The target is LysR family homolog 4, a transcriptional regulator from Gammaproteobacteria; the sequence here may be just one domain.

Target: MDKIRALIVFRRVVELGSFVAAADDLNLSKAAVSRNINELESYLGCPLINRTTRHLHITDNGQLYYQQVCNVLDALKNADQSVIESSHTLKGKLKISAPMSLGIVEINPIICAFMQEHPELTIDW

Starting nanobody: DVQLVESGGGLVQPGGSLRLSCAASESISNILSIAWYRQGPGEQRELVAVITNQGNIHYADSVKGRFTISRDNAKNMVYLLMSNLRPEDTAVYYCNRNDEEPWGQGTQVTVSS

The two are predicted to dock like this:
């Protein structure tokens, strides 16, 4: 089992609520999506997605696992990004705290200009 | 069981627009996802777009940028706004919650000059 692939498949099935839509998005067959989910459930020893009815249902364990899977996949991306940043490219999250009231409109144009020069940055307001 | 009824199809010229409606017999607020599919002459049914009850959306590559799916939980409706229509969009369009039986009657869309 390719576990990282299985996690990506699982996340997308939960996000779209549909095996067909997840398969289309990931360029996989519906059978491949189902196999990845089955293998993941077998590995974990519990159902994540209940398919015994006409309606797809995400189990309580499935919801819990989904939240953790998102954290894992984001951590993987962040690890990749840390190596990319060592290539002298300005990337990352810039936090801006303004002590002033609702009239901080003039700061926004400066931030917009800076973001246009550094499209890889994310600003946390 | 929720029944989904398609409407809004018709004959339209290339480059035109059409809005399809999917009316539900019961509340759709707790339905995880509702999707539009289409089936052209002699073809297999294919996915067009999906929308979830949390607002997540997926489009097939063939319609991305031209079609817009939306839902109105208060009216128990899902819509497909089709813009810049092409002859290859000619099909019977269906809405369905799980890509499973039963399928509705569908609504015919014909794009022809």
């Amino acid at each position: 089992m390719d576990k990282i692939r299985a996690l990506i498949v699982f996340r997308r099935v939960v996000e779209l609520g549909s095996f067909v839509a997840a398969a289309d998005d990931l360029n996989l067959s519906k059978a491949a999506v189902s196999r990845n989910i089955n293998e993941l459930e077998s590995y974990l020893g519990c159902p994540l997605i209940n398919r015994t009815t006409r309606h797809l249902h995400i189990t309580d364990n499935g919801q819990l696992y989904y939240q953790q899977v998102c954290n894992v996949l984001d951590a993987l991306k962040n690890a990749d990004q840390s190596v990319i940043e060592s290539s002298h490219t300005l990337k990352g999250k810039l936090k801006i705290s303004a002590p002033m009231s609702l009239g901080i409109v003039e700061i926004n144009p400066i931030i917009c200009a800076f973001m246009q020069e550094h499209p890889e940055l994310t600003i946390d307001w | 069981d929720v029944q989904l009824v398609e409407s809004g199809g018709g004959l339209v010229q290339p480059g035109g627009s059409l809005r399809l409606s999917c009316a539900a017999s019961e509340s759709i607020s707790n339905i995880l996802s509702i999707a539009w599919y289409r089936q052209g002459p002699g073809e297999q049914r294919e996915l067009v777009a999906v929308i979830t009850n949390q607002g997540n959306i997926h489009y097939a590559d063939s319609v991305k940028g031209r079609f817009t799916i939306s839902r109105d939980n208060a009216k128990n409706m899902v819509y497909l706004l089709m813009s810049n229509l092409r002859p290859e969009d000619t099909a019977v369009y269906y809405c369905n919650r799980n890509d499973e039986e039963p399928w509705g009657q569908g609504t015919q869309v014909t794009v022809s000059s």

The site spans helical target residues such as L16, V20, A21 and D24, loops holding G17, S18, R54 and H55, and a strand beginning at L56. Numbering is sequential along each chain and follows no antibody scheme. Every structure and binding outcome here comes from computation rather than experiment.

## Round 1: N98V

What happens to binding when the binder carries N98V in CDR3?

Prediction: Binding probably deteriorates sharply. N98 rests against target H55, but with valine the complex cannot be modelled reliably. A branched, nonpolar residue may disturb the loop. N98 stays.

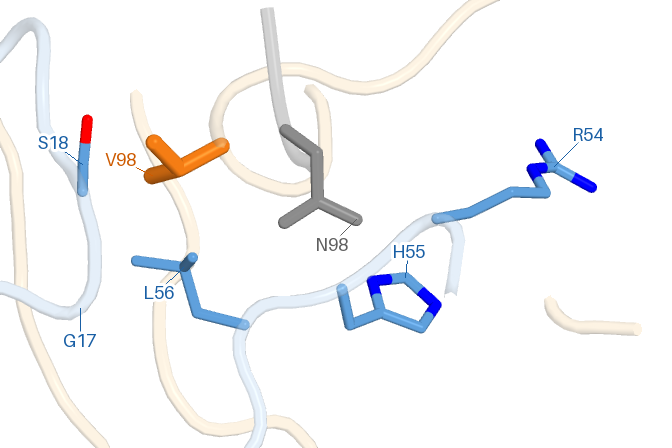
N98V near target S18, R54 and H55, with the old side chain gray, the new one orange and target residues blue. These views use one predicted model apiece and draw its polar contacts as dashes; the description keeps to bonds found in a majority of the models.

## Round 2: S33G

Would S33G, in CDR1, bind better or worse than the running best?

Prediction: Much worse. S33 lies against target G17 and hydrogen-bonds to its backbone. Glycine yields no trustworthy placement, perhaps because it removes the hydroxyl and loosens the loop. S33 stays.

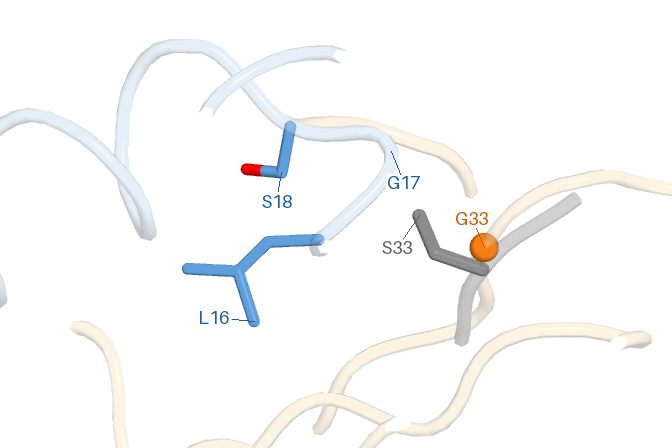
S33G beside target L16, G17 and S18.

## Round 3: N56A

What does N56A, in CDR2, do to binding?

Prediction: Nothing notable. Alanine gives up the hydrogen bond to target E15's backbone and only grazes that residue, while binder E100 settles against target R54. The bond may be dispensable or its loss offset. N56 is retained.

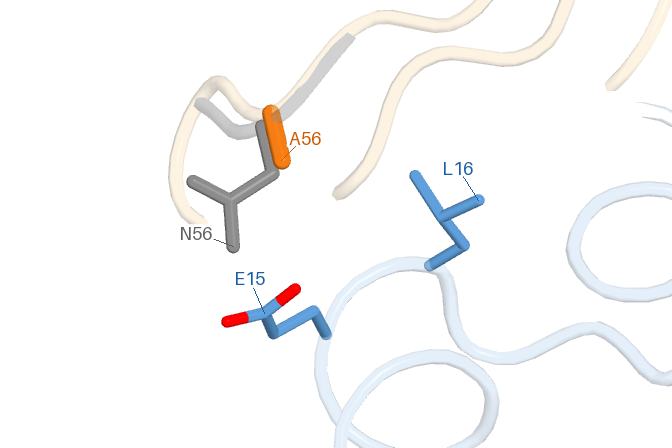
N56A beside target E15 and L16.

## Round 4: E100D

How does E100D, in CDR3, affect affinity?

Prediction: No discernible effect. The shorter acid presses against target R54, which glutamate only brushes, and binder N98 gains a hydrogen bond to target S18. Binder D1 loses its salt bridge to R54, however, so the shifts may cancel. E100 stays.

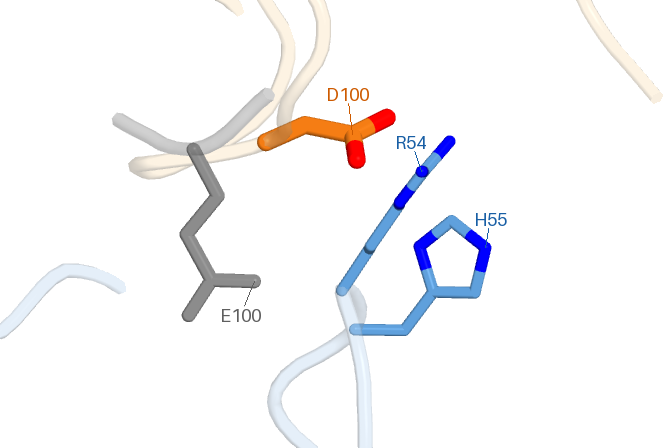
E100D near target R54 and H55.

## Round 5: E101N

What happens to binding with E101N in CDR3?

Prediction: It probably stays level. E101 only skims target R54, and neutral asparagine makes no lasting contact, suggesting the charge matters little. The change is dropped.

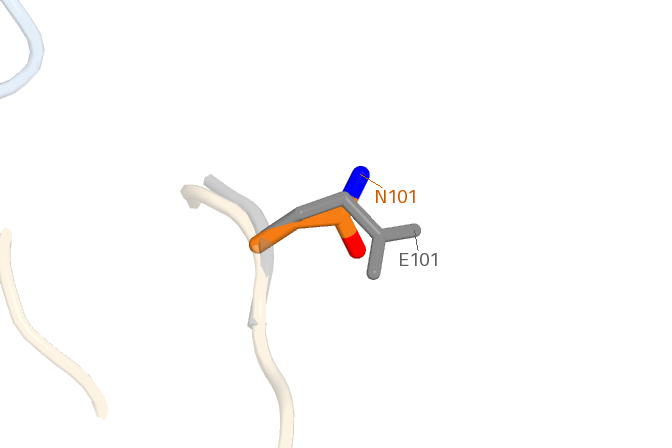
E101N, with no target residue close enough to draw.

## Round 6: R97K and N98D

Would a variant with R97K and N98D, both in CDR3, bind better or worse than the running best?

Prediction: Better. The contacts do not explain why. R97 hydrogen-bonds to target H55 and N98 leans on it, whereas K97 merely grazes target R54 and H55, and D98 has no consistent partner. Neither change can be credited alone, and both enter the running best.

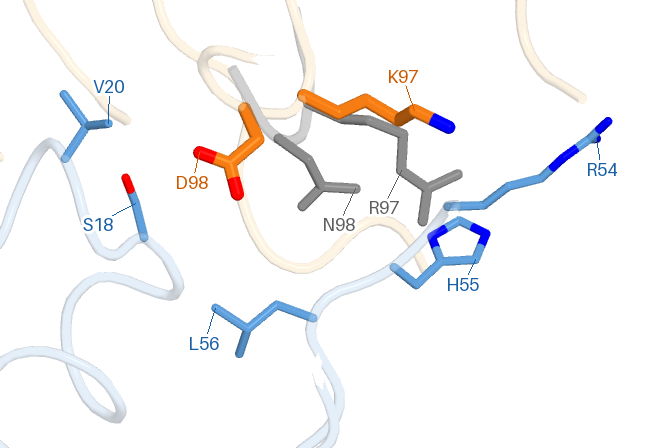
R97K and N98D near target S18, R54 and H55.

## Round 7: T52S

What does T52S, in CDR2, do to binding?

Prediction: It strengthens binding. Serine keeps threonine's contact with target L16 and adds a hydrogen bond to target E15's backbone. Binder L32, Y37 and N56 gain packing against target L56, V20 and E15 respectively, though binder D99 loses its salt bridge to target K30. Shedding a methyl group may let the binder sit closer. T52S is carried forward.

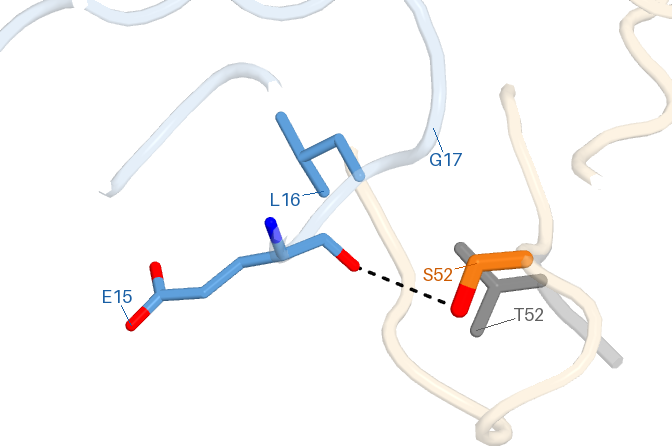
T52S beside target E15, L16 and G17.

## Round 8: I57T

How does I57T, in CDR2, affect affinity?

Prediction: No appreciable effect. Isoleucine brushes target L16, and threonine brushes L16 and R12, while binder N56 loses its packing on target E15. So marginal a position seems indifferent to polarity. I57 stays.

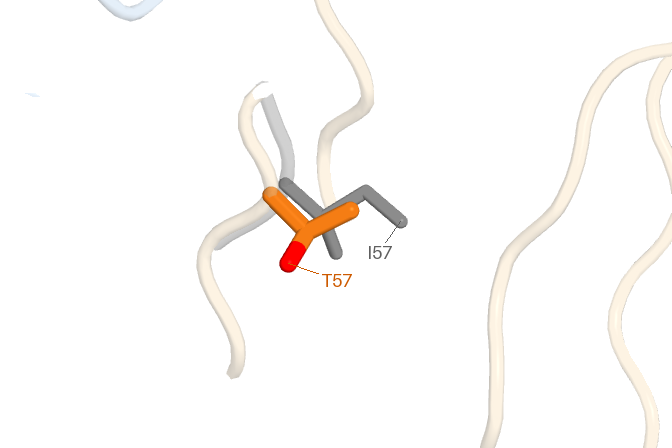
I57T, with no target residue near enough to show.

## Round 9: Q54K

What happens to binding when CDR2 carries Q54K?

Prediction: It probably holds level. Neither glutamine nor lysine touches the target consistently, so the added charge appears to find no partner. Q54 is retained.

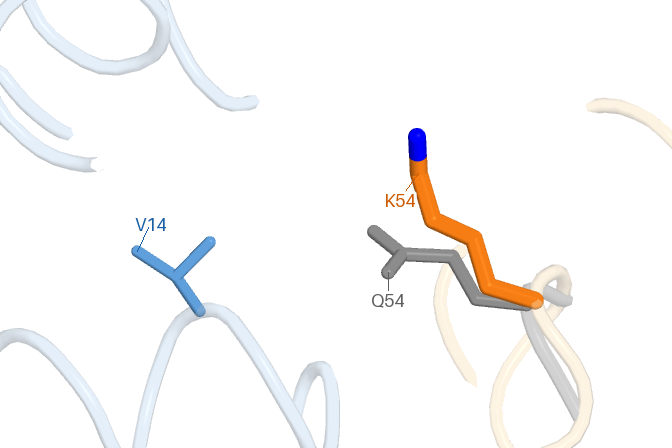
Q54K near target V14.

## Round 10: H58Y and K97D

Would H58Y in CDR2 together with K97D in CDR3 bind better or worse than the running best?

Prediction: Worse. Tyrosine preserves histidine's packing on target L16, A21, D24 and D25 and its hydrogen bond to D24, but bonds to D25 through that residue's backbone. K97, which by now hydrogen-bonds to target R54's backbone, gives way to an aspartate bonded to target H55.

Binder D99 loses its hydrogen bonds to target S18 and the F19 backbone, while binder D98 takes over at S18. The charge reversal may rearrange this acidic loop, but the changes are not tested separately. Both are discarded.

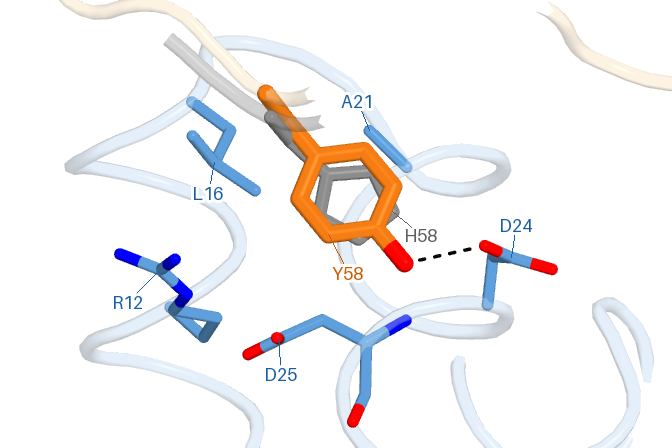
H58Y among target L16, A21, D24 and D25.

## Round 11: D99N

What does D99N, in CDR3, do to binding?

Prediction: It weakens binding. D99 hydrogen-bonds to target S18 and the backbone of F19 and V20. Asparagine keeps only packing against V20, and binder Y37 loses contact with that residue, though binder S33 gains a bond to target L16's backbone. A carboxylate probably accepts bonds from these hydroxyl and backbone NH groups better than a neutral amide does. D99 stays.

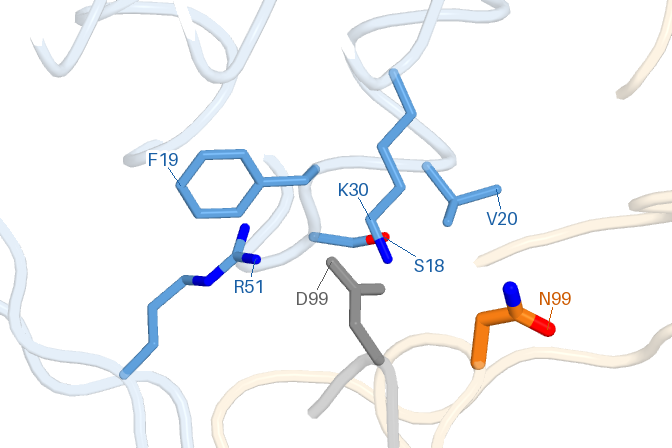
D99N beside target S18, F19 and V20.

## Round 12: E101L

How does E101L, in CDR3, affect affinity?

Prediction: No noticeable effect. Glutamate now skims target T53, and leucine finds no regular contact. As with asparagine, the side chain here seems to contribute little. E101 stays.

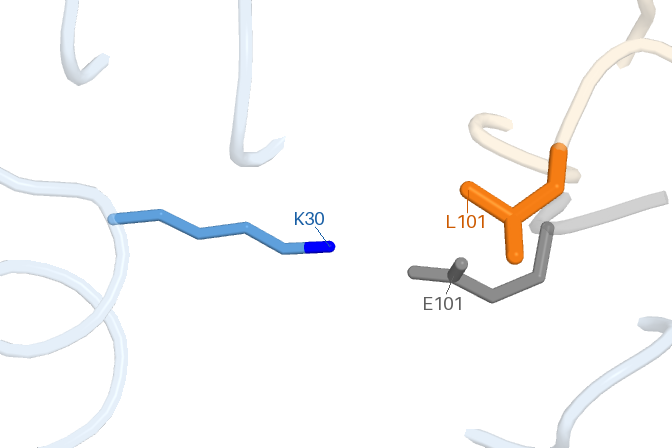
E101L near target K30.

## Round 13: P102W

What happens to binding with P102W in CDR3?

Prediction: It probably improves. Proline makes no lasting contact, whereas tryptophan lies against target R54, and binder E101 gains a backbone-to-backbone hydrogen bond with target T53. An aromatic ring is a good partner for arginine, and removing proline may also free the loop to approach. P102W joins the running best.

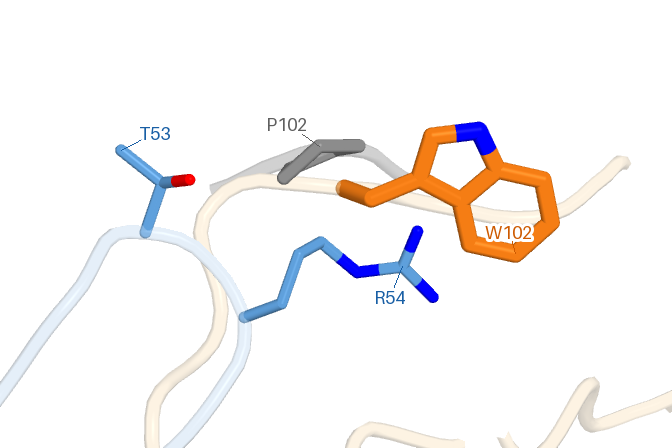
P102W beside target T53 and R54.

## Round 14: I57V

Would I57V, in CDR2, bind better or worse than the running best?

Prediction: Neither; about the same. Both side chains only graze target R12 and L16. As with threonine, binder N56 loses its packing on target E15 at no evident cost. I57 is retained.

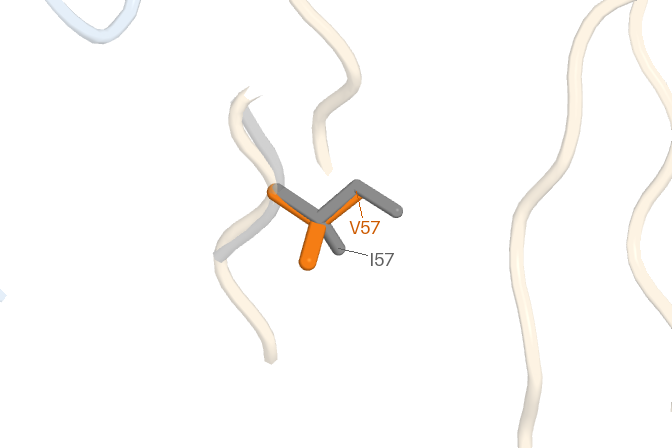
I57V, with no target residue within drawing range.

## Round 15: K97I

What does K97I, in CDR3, do to binding?

Prediction: It weakens binding. Isoleucine rests on target H55 but gives up lysine's hydrogen bond to the target R54 backbone. Binder D98 leaves target H55 and L56, and binder D99 loses its bond to target S18. New salt bridges, from binder D99 to target R54 and binder E100 to target K30, do not appear to compensate. As round 10 also suggests, a long, positive side chain may help organize the loop. K97 stays.

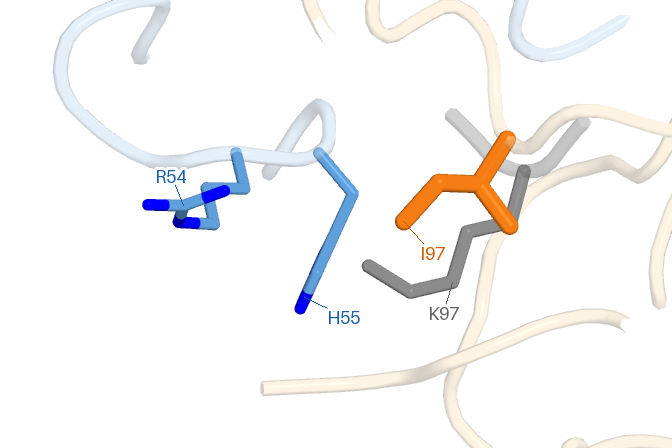
K97I beside target R54 and H55.

## Round 16: L32V

How does L32V, in CDR1, affect affinity?

Prediction: No discernible effect. Leucine sits against target L56 and I58, while the shorter valine keeps L56 and trades I58 for G17. Binder D99 also loses its packing on target V20. Either hydrophobic residue seems to serve, and L32 stays.

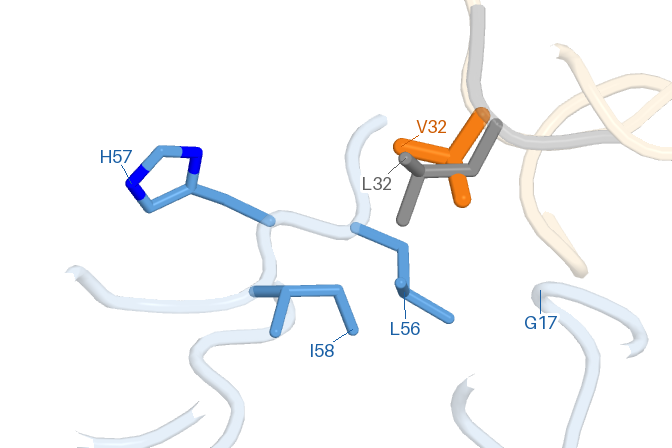
L32V among target G17, L56 and I58.

## Round 17: D99I

What happens to binding when CDR3 carries D99I?

Prediction: It probably deteriorates greatly. Isoleucine abandons aspartate's hydrogen bonds with target S18, F19 and V20 and lies against target T53 and R54 instead. Binder Y37, D98 and E100 lose their packing on target V20, H55 and R54 respectively. Asparagine's amide seems a poor substitute for the carboxylate, and a hydrocarbon poorer still. D99 stays.

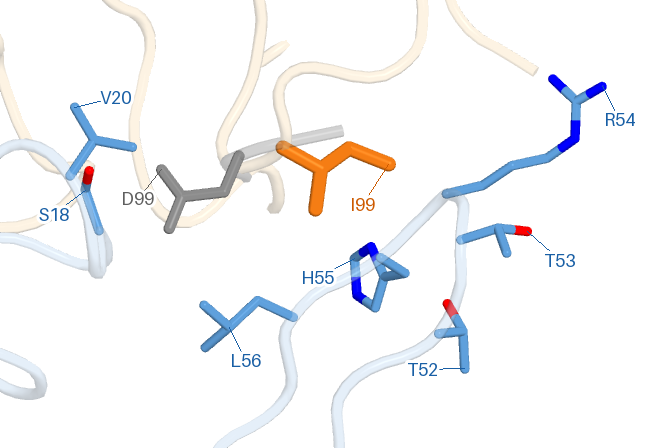
D99I near target S18, V20, T53 and R54.

## What the target wants

The best design overall carries T52S, R97K, N98D and P102W. It is predicted to bind far better than the start, with a confidently modelled interface.

Final nanobody: DVQLVESGGGLVQPGGSLRLSCAASESISNILSIAWYRQGPGEQRELVAVISNQGNIHYADSVKGRFTISRDNAKNMVYLLMSNLRPEDTAVYYCNKDDEEWWGQGTQVTVSS

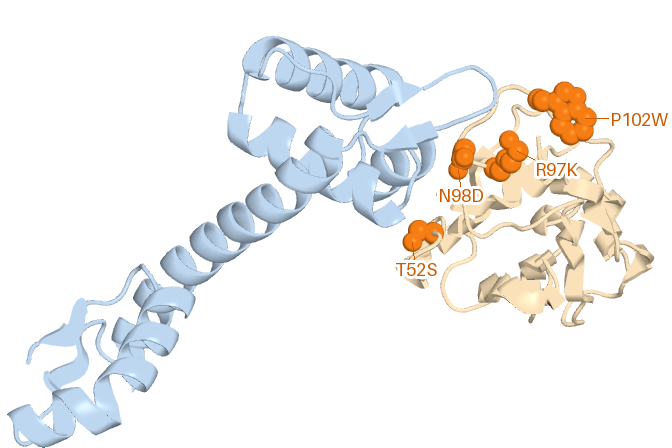
The final complex, with the target pale blue, the binder pale orange and side chains that differ from the start as orange spheres.

The predictions favor small polar binder residues along target E15 to V20: aspartate at 99 for S18 and the following backbone, serine at 33 for G17, and serine at 52 for E15. Around target R54 and H55, they favor tryptophan at 102 and the combination of K97 and D98.

Binder Y37, L47 and V50 cover the hydrophobic patch at target V20 and A21, and binder H58 hydrogen-bonds to target D24 and D25, though none of these is tested alone. Binder position 32 accepts leucine or valine against target L56, while 54, 56, 57, 100 and 101 tolerate the substitutions tried.

The predictions argue against glycine at 33, valine at 98, isoleucine at 97, and H58Y paired with K97D. They also argue against replacing the carboxylate at 99, even with a similarly shaped amide.